Biochemist: An arginine stands out on this target, a DUF35 domain-containing protein from Pseudomonadota, just where a strand of the binding site runs into a loop.

The target sequence is: MTVIRPSDEYLEQPYYRHLAEGTLHLNCCNDCGAAHHPPSPICPKCRSFNTGWKPASGRATLNSFAEARHAVHPMLGPKVPYVITLVDLEEGVRLVSGIPEGMRFDLKVGMPLECKVIRFDEAFALPYFLPVGEGGA

The starting minibinder, 70 residues long, is: GRFSLEMYEGVLIVYNENNNPIIPIKADDEGYDEAKEIAREEYGEDYEDNEEYQRARRLAEAIIRYFFYQ

Predicted structure:
Amino acid sequence: MTVIRPSDEYLEQPYYRHLAEGTLHLNCCNDCGAAHHPPSPICPKCRSFNTGWKPASGRATLNSFAEARHAVHPMLGPKVPYVITLVDLEEGVRLVSGIPEGMRFDLKVGMPLECKVIRFDEAFALPYFLPVGEGGA
Amino acid sequence: GRFSLEMYEGVLIVYNENNNPIIPIKADDEGYDEAKEIAREEYGEDYEDNEEYQRARRLAEAIIRYFFYQ
């Protein structure tokens, strides 16, 4: 019997489950240690099927950013303008994130960032990356 | 430095700080060619090596992969 391969949304289920629990996790190869996103059933570095999930350190740097004047994704909502960020996690994973509504920062490429998981309801949260020390004020 | 994203005639576009449309997202060939010419005017003949242009390009590619990936 051939098992039907789950969709990409199914592969991302542990990512969002952990976020809803307040933690950012990354899909990782248990054989070579490489982290990756989006999740993959096969390690993109060594082609192992032995993949799992590890908590991320939460440390990142700002790769680039833009002010969006159009809603790029339904989960970011219809309120414009907002800031989209591209962040490089220290684990070697690149994520798309943003700046929470009501916050403003003087963003600079290369600046250090720290992850803050923000919950929107009981089942849904997203990882945000804020300037170290400034985001907590 | 700062980029912006705006919809123009059904195409999502990355604009630089001078409000030039330098990278369209999921445009047709004509749209890409037009933006490349504007980028050339903005950053010079070697615009593809320009650090700011490359950051905008990486951002656009990530947006495509993250929200429009097939």

How do they meet?

Structural biologist: That arginine is Arg69. The binder's first strand pairs with the backbone of target Glu67 and Arg69, while its second helix lies across target Ile84, Leu86 and Val96. All the structures and binding changes here are computed predictions, with no measurement to confirm them. Each mutant is built on, and compared with, the best design so far, which we call the template.

Biochemist: What does Leu5Arg do, in the binder's first strand?

Structural biologist: It is predicted to be strongly deleterious. Leu5 rests against target Ala66, Ala68 and Ile84, whereas the mutant has no reliable docked position. That nonpolar patch probably suits a long, charged side chain poorly.

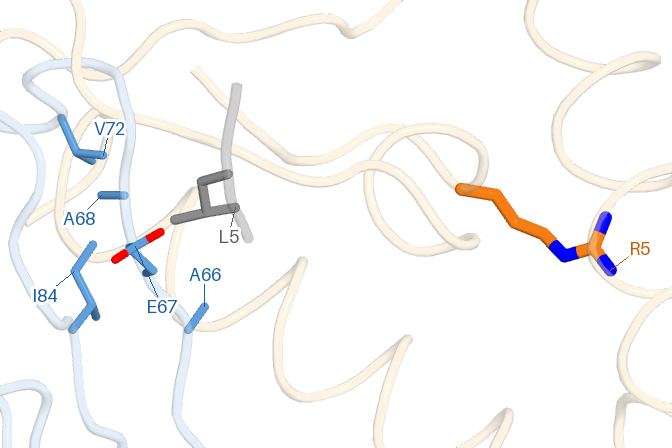
Leu5Arg laid onto the template's pose near target Ala66, Ala68 and Ile84, with the old side chain gray, the new one orange and target residues blue. Throughout, dashed lines are the polar contacts of just the one model drawn; some don't hold up in repeat predictions, and the text doesn't count them.

Biochemist: And Tyr66Gln, in the second helix?

Structural biologist: This swap is predicted to be beneficial. Tyrosine simply leans on target Val96. Glutamine keeps that contact, reaches target His37 and hydrogen-bonds to the Val96 backbone, so its amide may be satisfying an unpaired backbone group. Nearby, binder Ile63 gains target Val96, binder Arg65 gains Pro38, and binder Phe67 trades Val72 for Met75. This becomes the template.

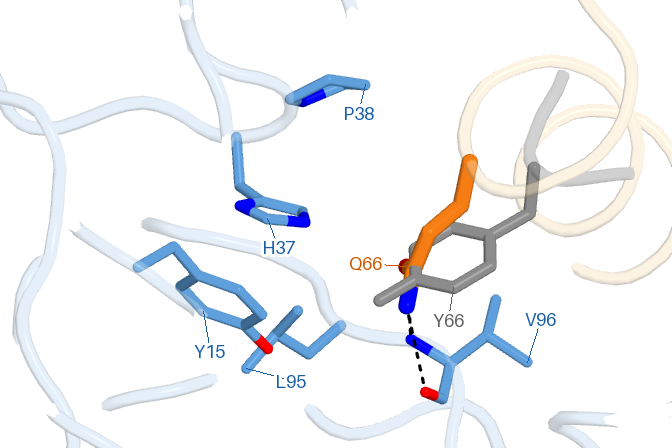
Tyr66Gln beside target His37, Pro38 and Val96.

Biochemist: What about Met7Phe in the first strand with Arg55Trp in the second helix?

Structural biologist: Together they are predicted to be highly deleterious. In the template, Met7 touches target Val72, and Arg55 lies against target Ser64 and Val109. No convincing complex emerges for the mutant. Either ring might be too bulky, but their effects can't be separated.

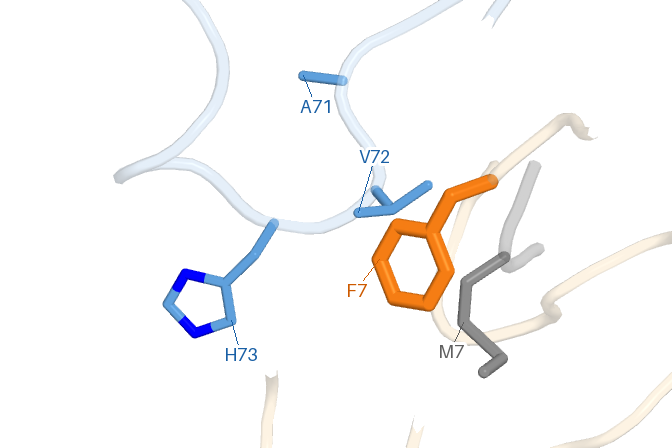
Met7Phe near target Ala71, Val72 and His73.

Biochemist: How about Phe3Leu in the first strand with Asn19Asp in a loop?

Structural biologist: The pair is predicted to be beneficial. Leu3 preserves phenylalanine's contact with target Ala66 and its backbone bond to Glu67. Asp19 turns a hydrogen bond with target Arg69 into a salt bridge. Binder Arg55 also gains hydrogen bonds to the target backbone at Ser64 and Phe65, as binder Arg58 does at Asn63. Charge pairing plausibly helps, though neither swap can take sole credit. Both enter the template.

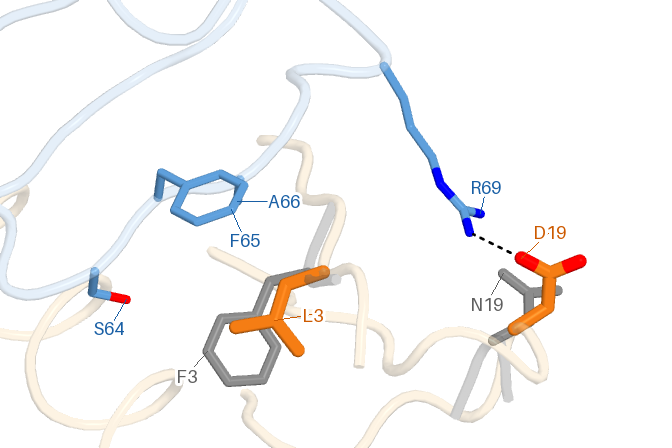
Phe3Leu and Asn19Asp with target Ser64, Phe65, Ala66 and Arg69.

Biochemist: What happens with Leu5Phe?

Structural biologist: It is predicted to be severely deleterious. The ring retains the backbone pairing and the contacts with target Ala66 and Ala68, even adding Glu67 and Ile84, so the contacts don't explain the result. Shape may matter here as well as hydrophobicity.

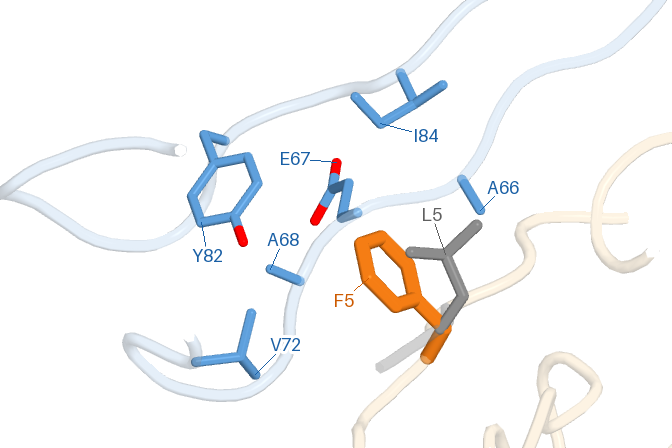
Leu5Phe among target Ala66, Glu67, Ala68 and Ile84.

Biochemist: And Glu6Met in the first strand with Phe67Asp in the second helix?

Structural biologist: That mutant is predicted to be strongly deleterious. Glu6 hydrogen-bonds to target His70, which methionine only grazes. Phe67 nestles among target His73, Met75, Leu76 and Val96, while aspartate finds no lasting partner, perhaps because a carboxylate suits this largely nonpolar surface poorly. Other contacts rearrange, and the bonds to target Phe65 and Asn63 disappear. Either swap could contribute.

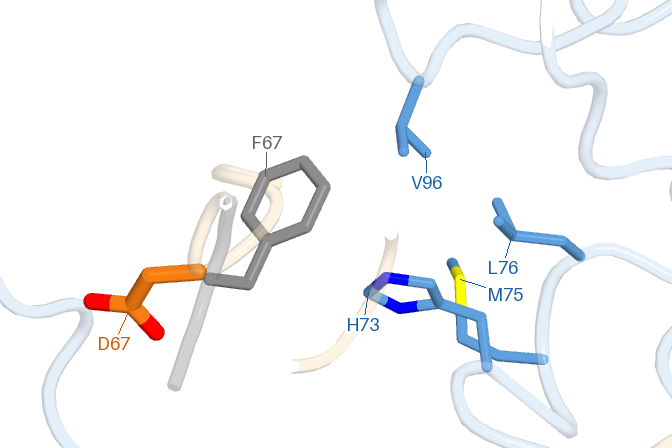
Phe67Asp with target His73, Met75, Leu76 and Val96.

Biochemist: What of Leu59Tyr with Phe67His, both in the second helix?

Structural biologist: The prediction is sharply deleterious. Leu59 normally covers target Phe65 and Ala66, and the mutant can't be placed with confidence. Tyrosine may crowd that strand, or histidine may be too polar to replace phenylalanine.

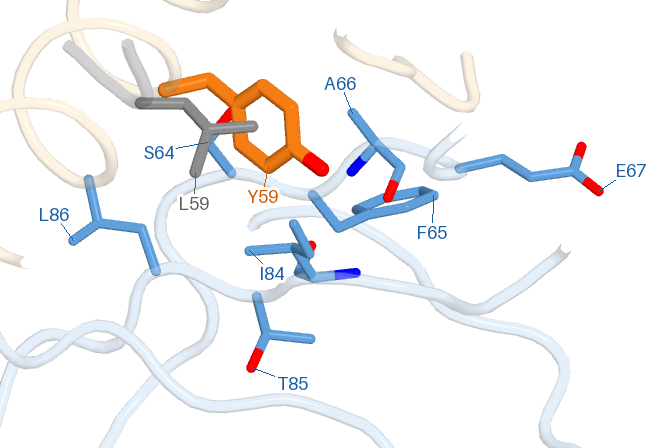
Leu59Tyr laid onto the template's pose near target Phe65 and Ala66.

Biochemist: How does Glu6Gln with Arg55Trp fare?

Structural biologist: It is predicted to be highly deleterious, with no dependable binding mode. Glutamine removes a charge beside target His70, and tryptophan probably can't reproduce arginine's side-chain bond to the backbone of target Phe65. Both mutants containing Trp55 fare badly, which is suggestive, but neither isolates it.

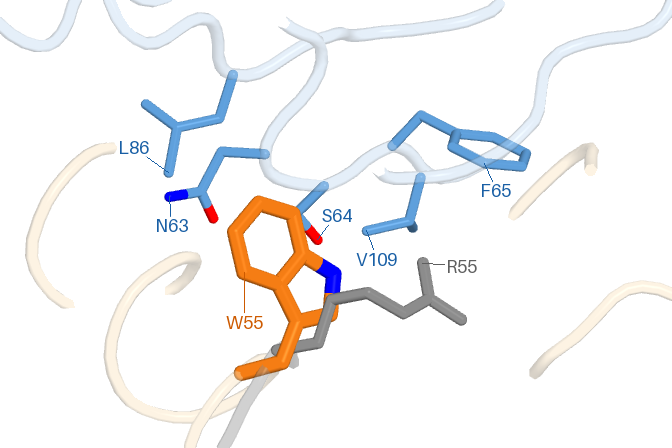
Arg55Trp overlaid on the template's pose beside target Ser64, Phe65 and Val109.

Biochemist: And Leu59Tyr with Gln66His?

Structural biologist: This combination is predicted to be severely deleterious, and its docking is uncertain. A rigid imidazole might miss glutamine's bond to target Val96, but Tyr59, facing target Phe65 and Ala66, could equally be responsible.

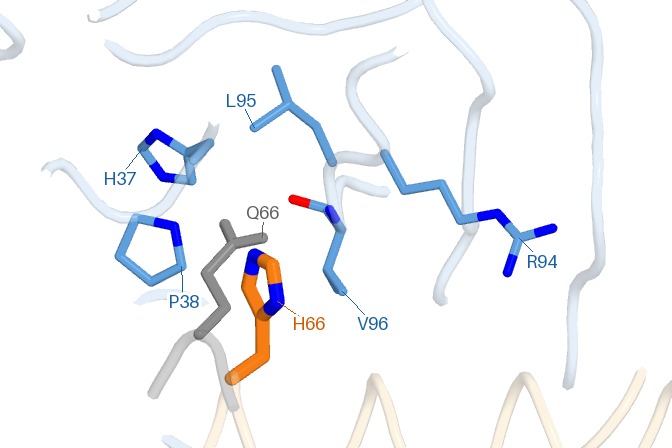
Gln66His laid onto the template's pose near target His37 and Val96.

Biochemist: What does Met7Asp do?

Structural biologist: It is predicted to be deleterious, though less drastically. Methionine's contact with target Val72 goes, and the short, charged aspartate makes no stable replacement. Binder Ser4 also loses its hydrogen bond to target Arg69, while binder Glu6 and Tyr15 stop resting against His70 and Arg69, respectively. The hold on that target loop seems to loosen.

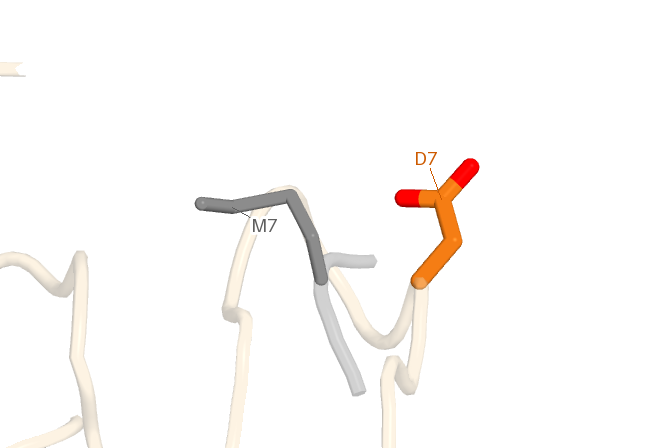
Met7Asp with the old binder laid onto the new pose and no target residue close enough to draw.

Biochemist: What about Leu5Gln?

Structural biologist: Glutamine there is predicted to be strongly deleterious. Leucine's fit against target Ala66 and Ala68 gives way to an unresolved complex, suggesting that even an uncharged polar group is unwelcome.

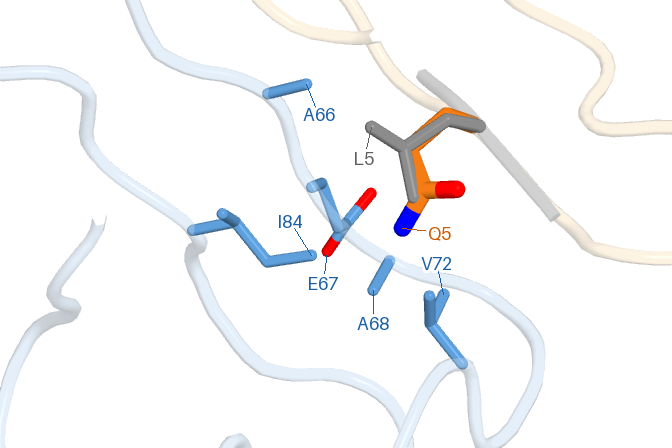
Leu5Gln near target Ala66, Ala68 and Ile84.

Biochemist: And Leu5His?

Structural biologist: Again the predicted effect is highly deleterious, with no trustworthy placement. Histidine brings both polarity and a flat ring, and the target's two alanines appear to favor neither.

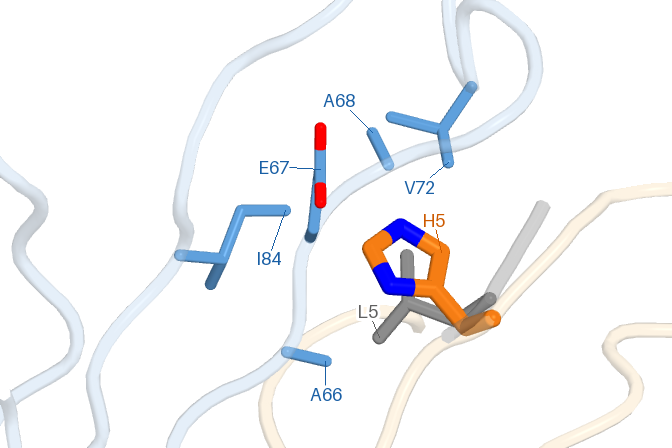
Leu5His beside target Ala66, Ala68 and Val72.

Biochemist: How does Leu5Glu come out?

Structural biologist: It is predicted to be severely deleterious, and the binder finds no clear seat. Although target Arg69 is close, position 5 bonds to it through the backbone. The side chain faces nonpolar residues, where burying a charge is probably costly.

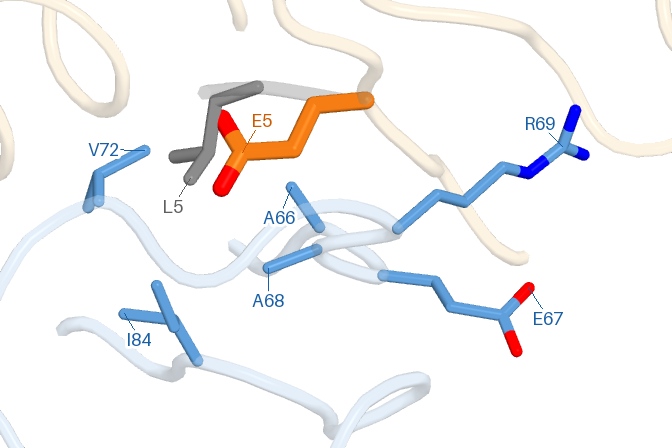
Leu5Glu with target Ala66, Ala68, Arg69 and Ile84.

Biochemist: What about Tyr15Gln, in the binder's second strand, with Gln66Val?

Structural biologist: These are predicted to be strongly deleterious together. Tyr15 lies against target Arg69, which glutamine scarcely reaches. Val66 still touches target Val96 but has no amide for the backbone bond, and it loses target His37. Several neighboring contacts shift too, so the blame can't be assigned to one swap.

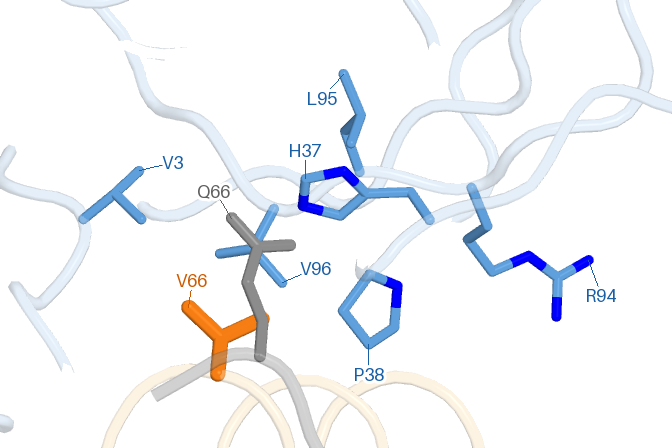
Gln66Val near target His37, Pro38 and Val96.

Biochemist: And Ser4Tyr, in the first strand?

Structural biologist: Tyrosine is predicted to be beneficial. Like serine, it contacts target Glu67 and Arg69, though serine's hydrogen bond to Arg69 goes. Binder Met7 gains target His70 and binder Ile63 gains Val72, while binder Leu5 loses Ala66 and binder Glu6 loses His70. The ring may cover the two long target side chains more fully, but these mixed changes don't settle the reason. The template now includes Tyr4.

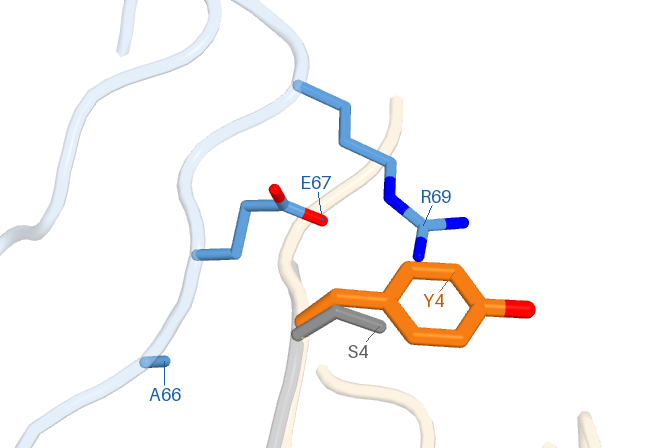
Ser4Tyr beside target Ala66, Glu67 and Arg69.

Biochemist: What happens with Tyr4Thr plus Leu5Ala?

Structural biologist: That pair is predicted to be highly deleterious. Thr4 keeps the contacts with target Glu67 and Arg69 and hydrogen-bonds to the latter. Ala5 maintains the backbone pairing but no longer reaches target Ala68 or Ile84. An underfilled patch is a plausible cause, though removing the tyrosine may also matter.

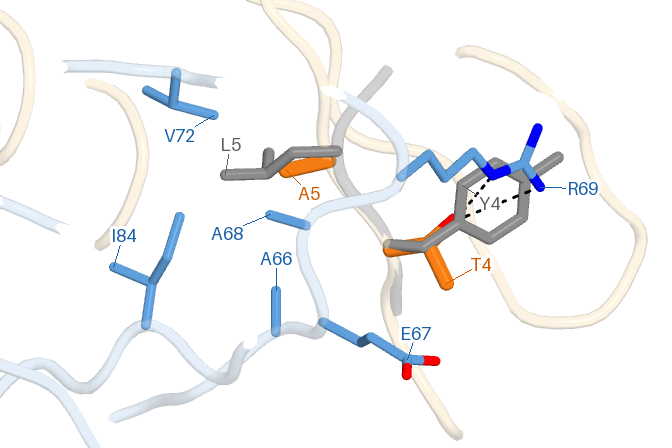
Tyr4Thr and Leu5Ala with target Glu67, Ala68, Arg69 and Ile84.

Biochemist: Which design is best overall?

Structural biologist: The template carrying Phe3Leu, Ser4Tyr, Asn19Asp and Tyr66Gln. It is predicted to bind far better than the starting design, with a confidently modelled interface.

Its sequence is: GRLYLEMYEGVLIVYNENDNPIIPIKADDEGYDEAKEIAREEYGEDYEDNEEYQRARRLAEAIIRQFFYQ

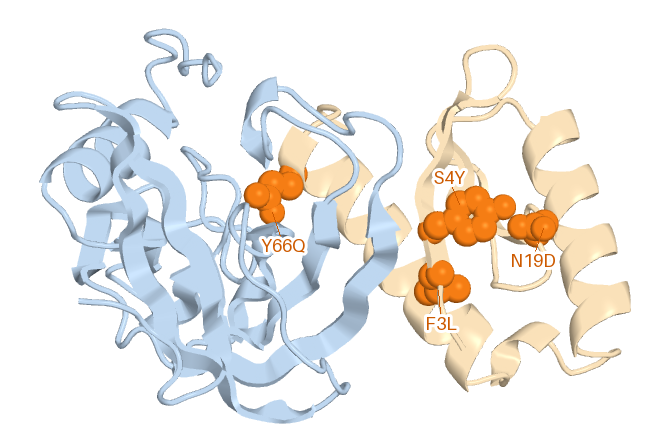
The whole final complex, with the target pale blue, the binder pale orange and side chains that differ from the start as orange spheres.

Biochemist: So what does this target want from a binder?

Structural biologist: The predictions favor a strand paired with target Glu67 and Arg69, carrying Leu3 against Ala66, an aromatic residue at position 4 and methionine rather than aspartate at 7. Binder position 5 looks especially demanding: leucine suits target Ala68 and Ile84, while the charged, polar and aromatic replacements all fare much worse. An acidic residue at binder position 19 may help by pairing with target Arg69.

Along the binder helix, they favor Arg55, Arg58 and Gln66 hydrogen-bonding to the target backbone, with nonpolar Ala62, Ile63 and Phe67 covering the target surface around Leu86, Ile84, Val96 and Leu76. They discourage large rings at binder positions 55 and 59, histidine or valine at 66, and polar residues at 67, although those warnings rest on paired swaps.